Biochemist: The target is the type I-B CRISPR-associated protein Cas8b/Csh1 from Thermoplasmata, possibly a single domain of it: MEKQESRIESVKKFLDEYSVAFDAPAKKAVFLTGVLTKFLLDIQYVNRGSTPFRTKLHGLKLDEIRVKKLLPEIIEKLREYKSGYPWLEEITSQYLIEADNSGWNLSKDEISYYFTLGLNLGGIFKEKEENNEERGEEK

The starting nanobody, numbered sequentially along its chain, is: EVQLVESGGGLVQAGGSLRLSCVASGITLSKNLMAWYRQPPGNERDWVATIRREETFYADSVKGRFTVSRDNAKNTLYLQMNSLEPEDTATYYCWDLKNQIWGQGTLVTVSS

Predicted complex (target, then binder):
Amino acid sequence: MEKQESRIESVKKFLDEYSVAFDAPAKKAVFLTGVLTKFLLDIQYVNRGSTPFRTKLHGLKLDEIRVKKLLPEIIEKLREYKSGYPWLEEITSQYLIEADNSGWNLSKDEISYYFTLGLNLGGIFKEKEENNEERGEEK
Amino acid sequence: EVQLVESGGGLVQAGGSLRLSCVASGITLSKNLMAWYRQPPGNERDWVATIRREETFYADSVKGRFTVSRDNAKNTLYLQMNSLEPEDTATYYCWDLKNQIWGQGTLVTVSS
Repeated sequence: MEKQESRIESVKKFLDEYSVAFDAPAKKAVFLTGVLTKFLLDIQYVNRGSTPFRTKLHGLKLDEIRVKKLLPEIIEKLREYKSGYPWLEEITSQYLIEADNSGWNLSKDEISYYFTLGLNLGGIFKEKEENNEERGEEK
Repeated sequence: EVQLVESGGGLVQAGGSLRLSCVASGITLSKNLMAWYRQPPGNERDWVATIRREETFYADSVKGRFTVSRDNAKNTLYLQMNSLEPEDTATYYCWDLKNQIWGQGTLVTVSS
């Protein structure tokens, strides 16, 4: 419980730190859906050596309807690996509800941008970093 | 006022190397999240690499060939590009997440 709340606050702090980029609930919801997708892809890679869900996403132009369908699919796929991120799933769902209440007001290009941003930056939210770093040293 | 100015682009043969620079002004390079994007002719901007503090992240298409780094004393972001391929031809932009500011871009052309 306290560990979950600390992670939720860390996500909120990140979004607040970059509030110009995340100035609407829909942007936050799409971004975090992308982060969850990144987590799923990493688990698939560790377990299978491939990322079948990435193939499913290839060539898709995302819109509001597609994002809303993806979230439960991602959660279900995580369960197949006996995994889940209830802290991230909860806050993502909350922003989806807020987005619906206020209107998404995002173009397909903006949705694709924020989803892809979540895929690209999702590593930031992992408790323990996967080793993708090159050999950089402290300056 | 925050400005980002890229330089270092040019024409290079496949297999060659280039280093791009992005000088920031109006903001002190620190632990801010900075990124490189590229826009191939007639296509959308694609993410290339991100740096936040000491952590770096790369698109699969450039892993092992490109290196992003930062020199805080010069307030400059770098992209070292090695083993260049014709598919790397694009206008390269640096980008700042905090303000969502883009530079003007620098053109890299990789010939066969």

Structural biologist: Every structure and binding outcome here is computed rather than measured.

Biochemist: With E54D, E55R and F57Y in CDR2 and Q100M in CDR3, how does the binder compare with the start?

Structural biologist: It is predicted to bind comparably, so the start remains the current lead. Y57 keeps the phenylalanine's contacts with target G123 and I124, and M100 reaches target Y113 as well as A21. But D54 and R55 approach like charges, target E138 and R135, which may offset any gain.

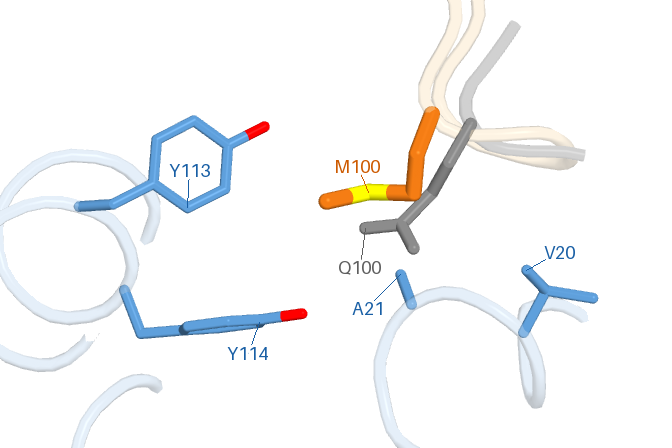
Q100M near target V20, A21, Y113 and Y114, with the old side chain gray, the new one orange and target residues blue. Throughout, dashed lines are the polar contacts of just the one model drawn; the text counts only contacts that most of the models share.

Biochemist: Can L33I, E54A, F57V and L97I together be regarded as beneficial?

Structural biologist: No, they are predicted to be severely detrimental, and the binder has no reliable placement. In the current lead, L33 in CDR1 rests against target Y18 and L121, and L97 in CDR3 against Y18. Isoleucine branches nearer the backbone and may fit poorly, but the changes can't be separated here.

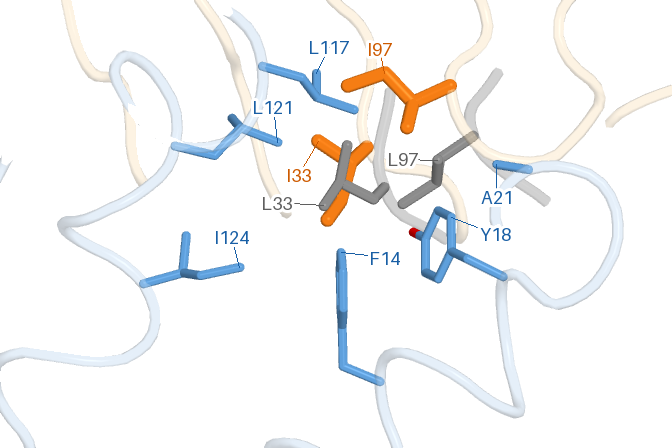
L97I and L33I among target F14, Y18, L117 and L121.

Biochemist: Is the Q100W variant an improvement?

Structural biologist: No, it's a large predicted step backward, with no trustworthy complex. The binder's Q100 lies against target A21, where a rigid indole is probably too bulky.

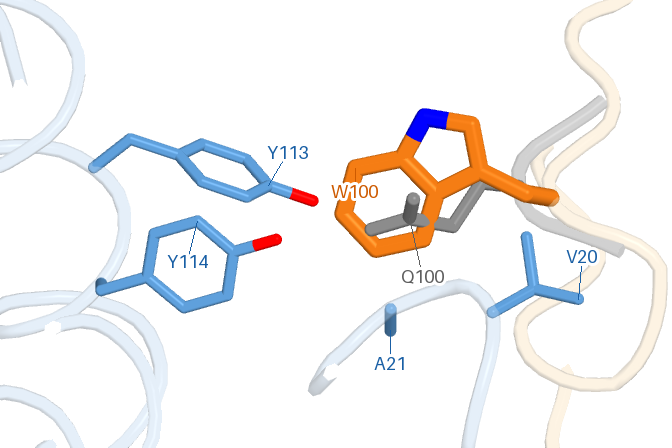
Q100W laid onto the earlier pose, near target V20, A21, Y113 and Y114.

Biochemist: Would F57A be expected to raise or lower binding?

Structural biologist: Lower it sharply, most likely. The binder's F57 covers target G123 and I124, and with alanine no convincing arrangement emerges. A methyl group may simply offer too little in place of the ring.

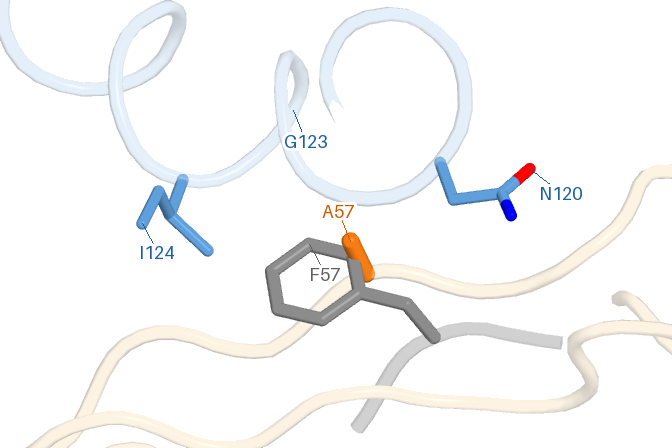
F57A beside target N120, G123 and I124.

Biochemist: How would you classify N99M in CDR3: enhancing, neutral or detrimental?

Structural biologist: Enhancing, by prediction, and this design becomes the current lead. Neither asparagine nor methionine touches the target consistently, so the contacts don't explain the gain.

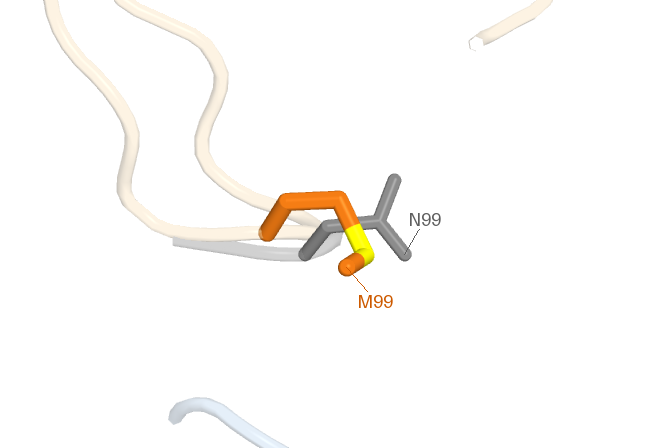
N99M, with no target residue close enough to be drawn.

Biochemist: Following F57D, how does the binder compare with the current lead?

Structural biologist: Predicted binding is comparable, so we keep phenylalanine. The ring meets target G123, I124 and E127, whereas aspartate only grazes N120 and G123, and binder R53 loses its salt bridge to target E17. The contacts don't explain why aspartate is tolerated when alanine isn't, but a ring is evidently not essential.

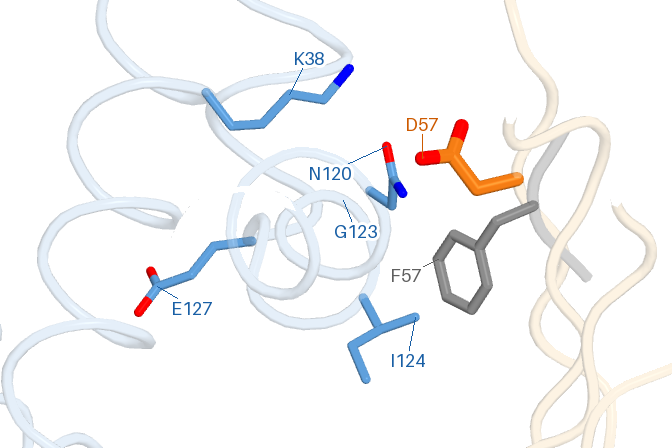
F57D near target K38, N120, G123, I124 and E127.

Biochemist: Is it beneficial to combine T50Y in CDR2 with W95S, L97F and Q100K in CDR3?

Structural biologist: No, the prediction is far worse, and the binding mode is unresolved. In the current lead, T50 touches target L121, W95 touches L117, L97 lies against F14 and Y18, and Q100 hydrogen-bonds to Y113. Reshaping so much of a mostly hydrophobic interface probably spoils the fit, though no single change can be blamed.

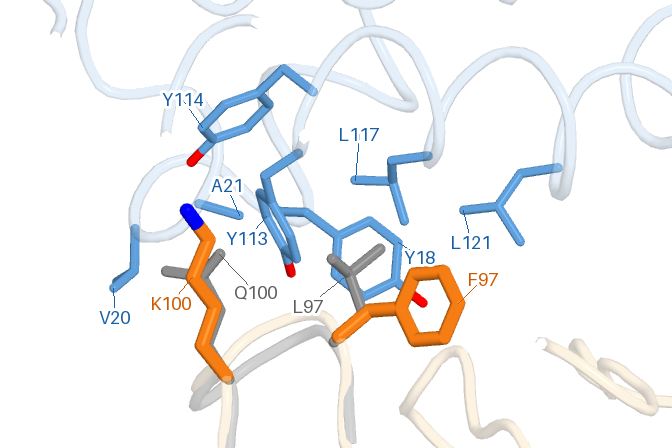
L97F and Q100K laid onto the earlier pose, near target Y18, A21, Y113 and L117.

Biochemist: Is L97I by itself an improvement?

Structural biologist: No, it's a major step backward in predicted binding, with no dependable docking. Leucine and isoleucine are equally large and similarly hydrophobic, so the contact with target F14 and Y18 seems to depend on shape.

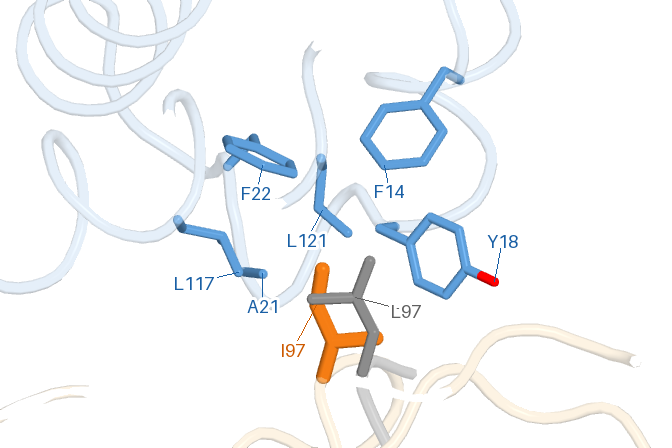
L97I among target F14, Y18, A21, F22, L117 and L121.

Biochemist: Should Q100M alone raise or lower binding?

Structural biologist: Lower it, the prediction says. Methionine touches target V20, A21 and Y113 but can't reproduce glutamine's hydrogen bond to Y113, and the bridge from binder R53 to target E17 also goes. Extra nonpolar contact apparently doesn't repay those losses. The earlier neutral design containing Q100M had other changes too, and its parent lacked that hydrogen bond.

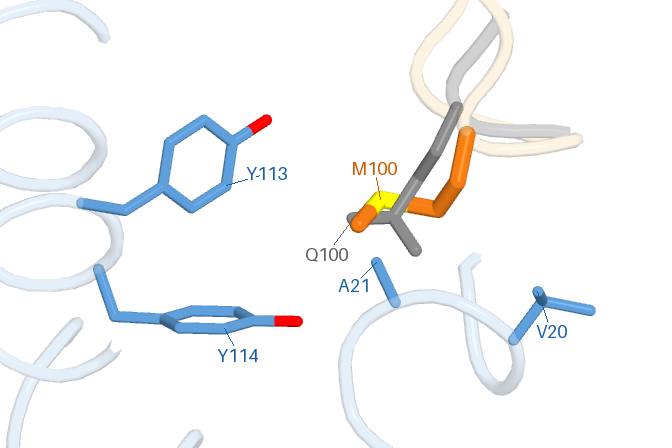
Q100M beside target V20, A21, Y113 and Y114.

Biochemist: Is R52Y in CDR2 enhancing, neutral or detrimental?

Structural biologist: Strongly enhancing in the prediction, so it joins N99M in the current lead. Arginine touches only target F14. Tyrosine nestles against F14, Y18 and I124 and hydrogen-bonds to E17. It probably suits the site because its ring covers a hydrophobic patch while its hydroxyl can pair with the acid at the edge.

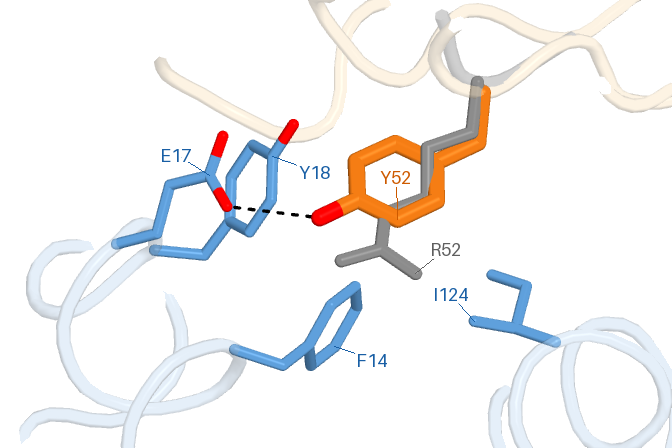
R52Y among target F14, E17, Y18 and I124.

Biochemist: How does the binder fare with N32V, R53S, F57W and L97Y?

Structural biologist: It is predicted to bind far worse, and its position becomes uncertain. Valine can't make binder N32's hydrogen bond to target Y18, and serine can't make R53's salt bridge to target E17. Larger side chains at binder positions 57 and 97 may add crowding, but the shares of blame are unknown.

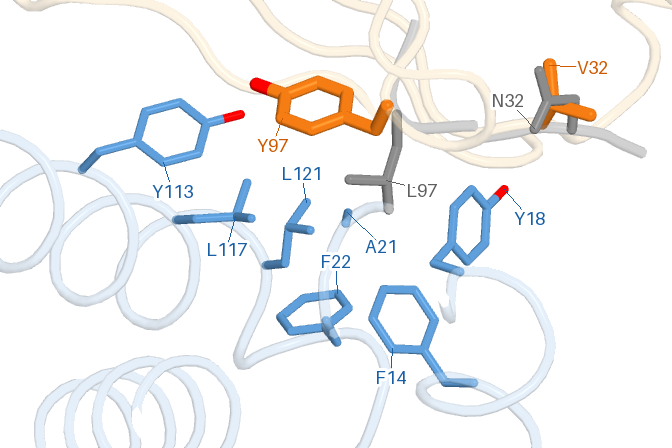
L97Y and N32V near target F14, Y18, F22 and L121.

Biochemist: Can Y52G be regarded as beneficial?

Structural biologist: No, it is predicted to be highly detrimental, leaving no credible complex. Glycine gives up the ring against target F14, Y18 and I124 and the hydrogen bond to E17, which supports reading the tyrosine as an anchor.

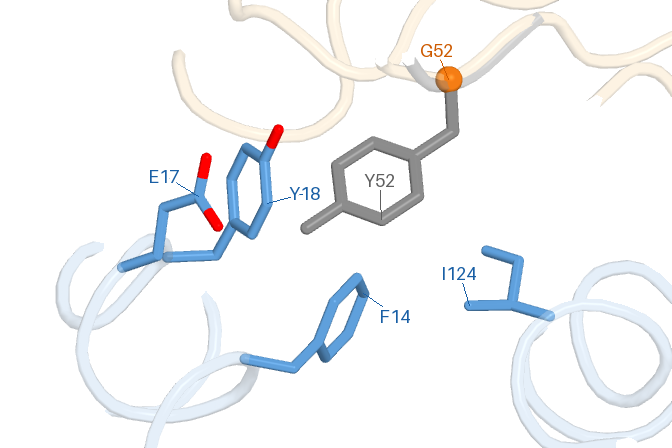
Y52G laid onto the earlier pose, near target F14, E17, Y18 and I124.

Biochemist: Does T50D improve on the current lead?

Structural biologist: No, predicted binding falls steeply. Threonine sits against target L121, probably a poor place to bury a charge, and aspartate only brushes L117 as the binder shifts. Binder Y52 and R53 lose their polar bonds to target E17, framework W47 leaves target N120, and binder E44 nears the like-charged target D109. New contacts with target L121 and I124 don't appear to compensate.

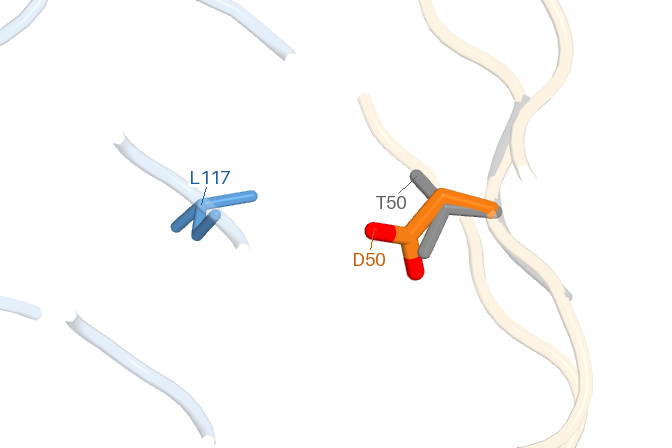
T50D near target L117, with the old binder laid onto the new pose.

Biochemist: Would F57Y alone be expected to raise or lower binding?

Structural biologist: Neither; it would likely leave binding about the same, and phenylalanine stays. Both rings lie against target G123 and I124, and the hydroxyl finds no steady partner.

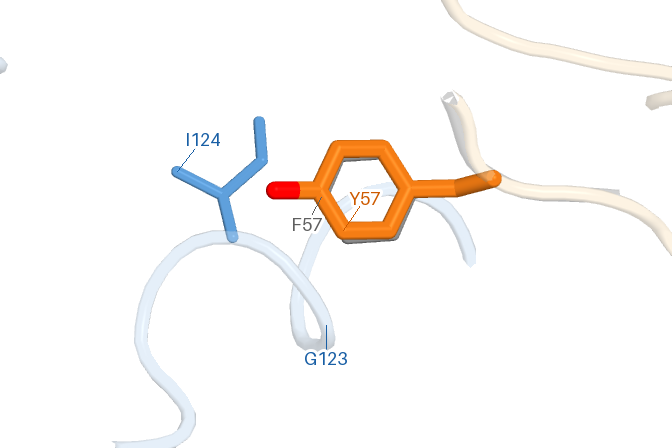
F57Y beside target G123 and I124.

Biochemist: How would you classify L97R?

Structural biologist: Strongly detrimental, as modelled. Leucine rests on target Y18, whereas arginine meets target T116 in a different binding orientation. A long, charged side chain seems unable to use leucine's hydrophobic niche.

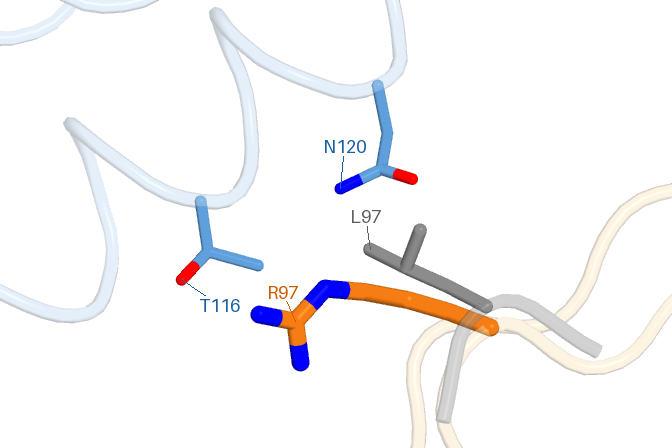
L97R near target T116 and N120, with the old binder laid onto the new pose.

Biochemist: Following E54D, E55K, T56I and F57D, all in CDR2, how does the binder compare?

Structural biologist: It is predicted to bind better, and this becomes the current lead. Binder position 55 trades a salt bridge with target K128 for contact with I124 and a hydrogen bond to its backbone. D57 gives up I124, keeps G123 and forms a salt bridge with target K38. D54 and I56 make no steady contact.

The binder also shifts: framework Y37 gains a hydrogen bond to target N120, Y52 presses closer on target E17, and Q100 loses a hydrogen bond to target Y114. F57D alone was neutral in an earlier lead, so the credit belongs to the set.

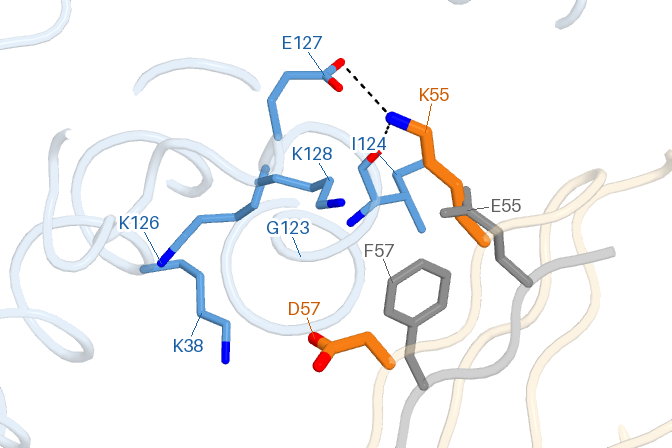
F57D and E55K near target K38, G123, I124 and K128.

Biochemist: Are N32K, D57L, L97R and Q100G beneficial together?

Structural biologist: No, they are predicted to be very detrimental, with no well-defined complex. They replace the binder residues that hydrogen-bond to target Y18 and Y113, bridge to K38 and lie against F14 and Y18. L97R was already damaging alone and may be enough to explain it.

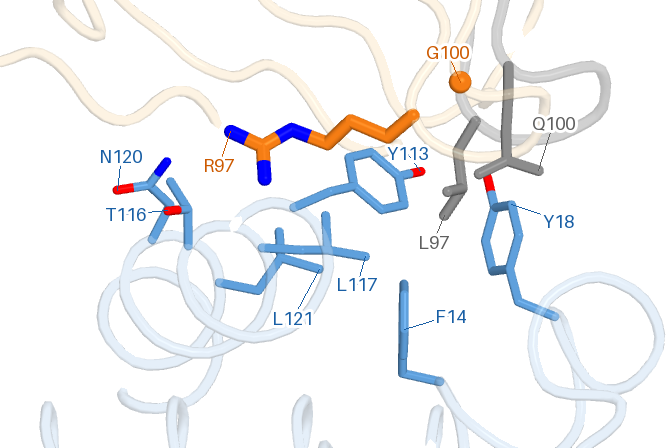
L97R and Q100G near target F14, Y18, Y113 and L117.

Biochemist: Which design is best overall?

Structural biologist: The one carrying R52Y, E54D, E55K, T56I, F57D and N99M. It has a confidently modelled interface and is predicted to bind far better than the start: EVQLVESGGGLVQAGGSLRLSCVASGITLSKNLMAWYRQPPGNERDWVATIYRDKIDYADSVKGRFTVSRDNAKNTLYLQMNSLEPEDTATYYCWDLKMQIWGQGTLVTVSS

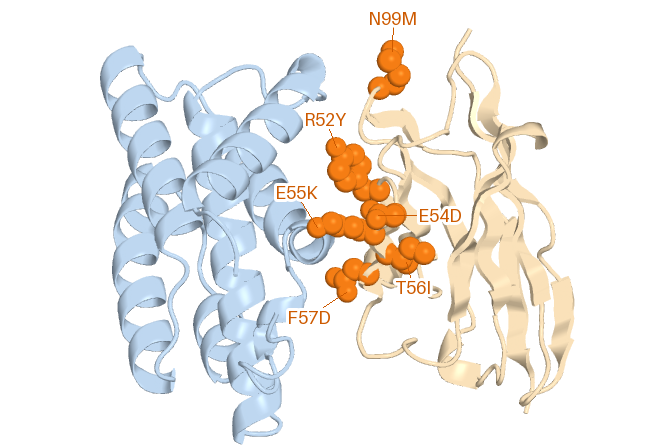
The final complex, with the target pale blue, the binder pale orange and side chains that differ from the start as orange spheres.

Biochemist: What does this target want from a binder?

Structural biologist: The predictions favor closely fitted cover of the hydrophobic surface formed by target F14, Y18, L117, L121 and I124. On the binder, that means tyrosine at 52, leucine specifically at 97 and a small, uncharged threonine at 50. L33 and W95 complete the cover, though neither is changed alone.

Around it, they favor polar partners: binder Y52 and R53 for target E17, N32 for Y18, Q100 for Y113, Y37 for N120, K55 for the I124 backbone and D57 for K38. Binder position 57 also accepts phenylalanine or tyrosine, and methionine at 99 is favored without a clear structural reason.

They disfavor aspartate at binder position 50, isoleucine or arginine at 97, glycine at 52, alanine at 57, and trading the glutamine at 100 for methionine or tryptophan.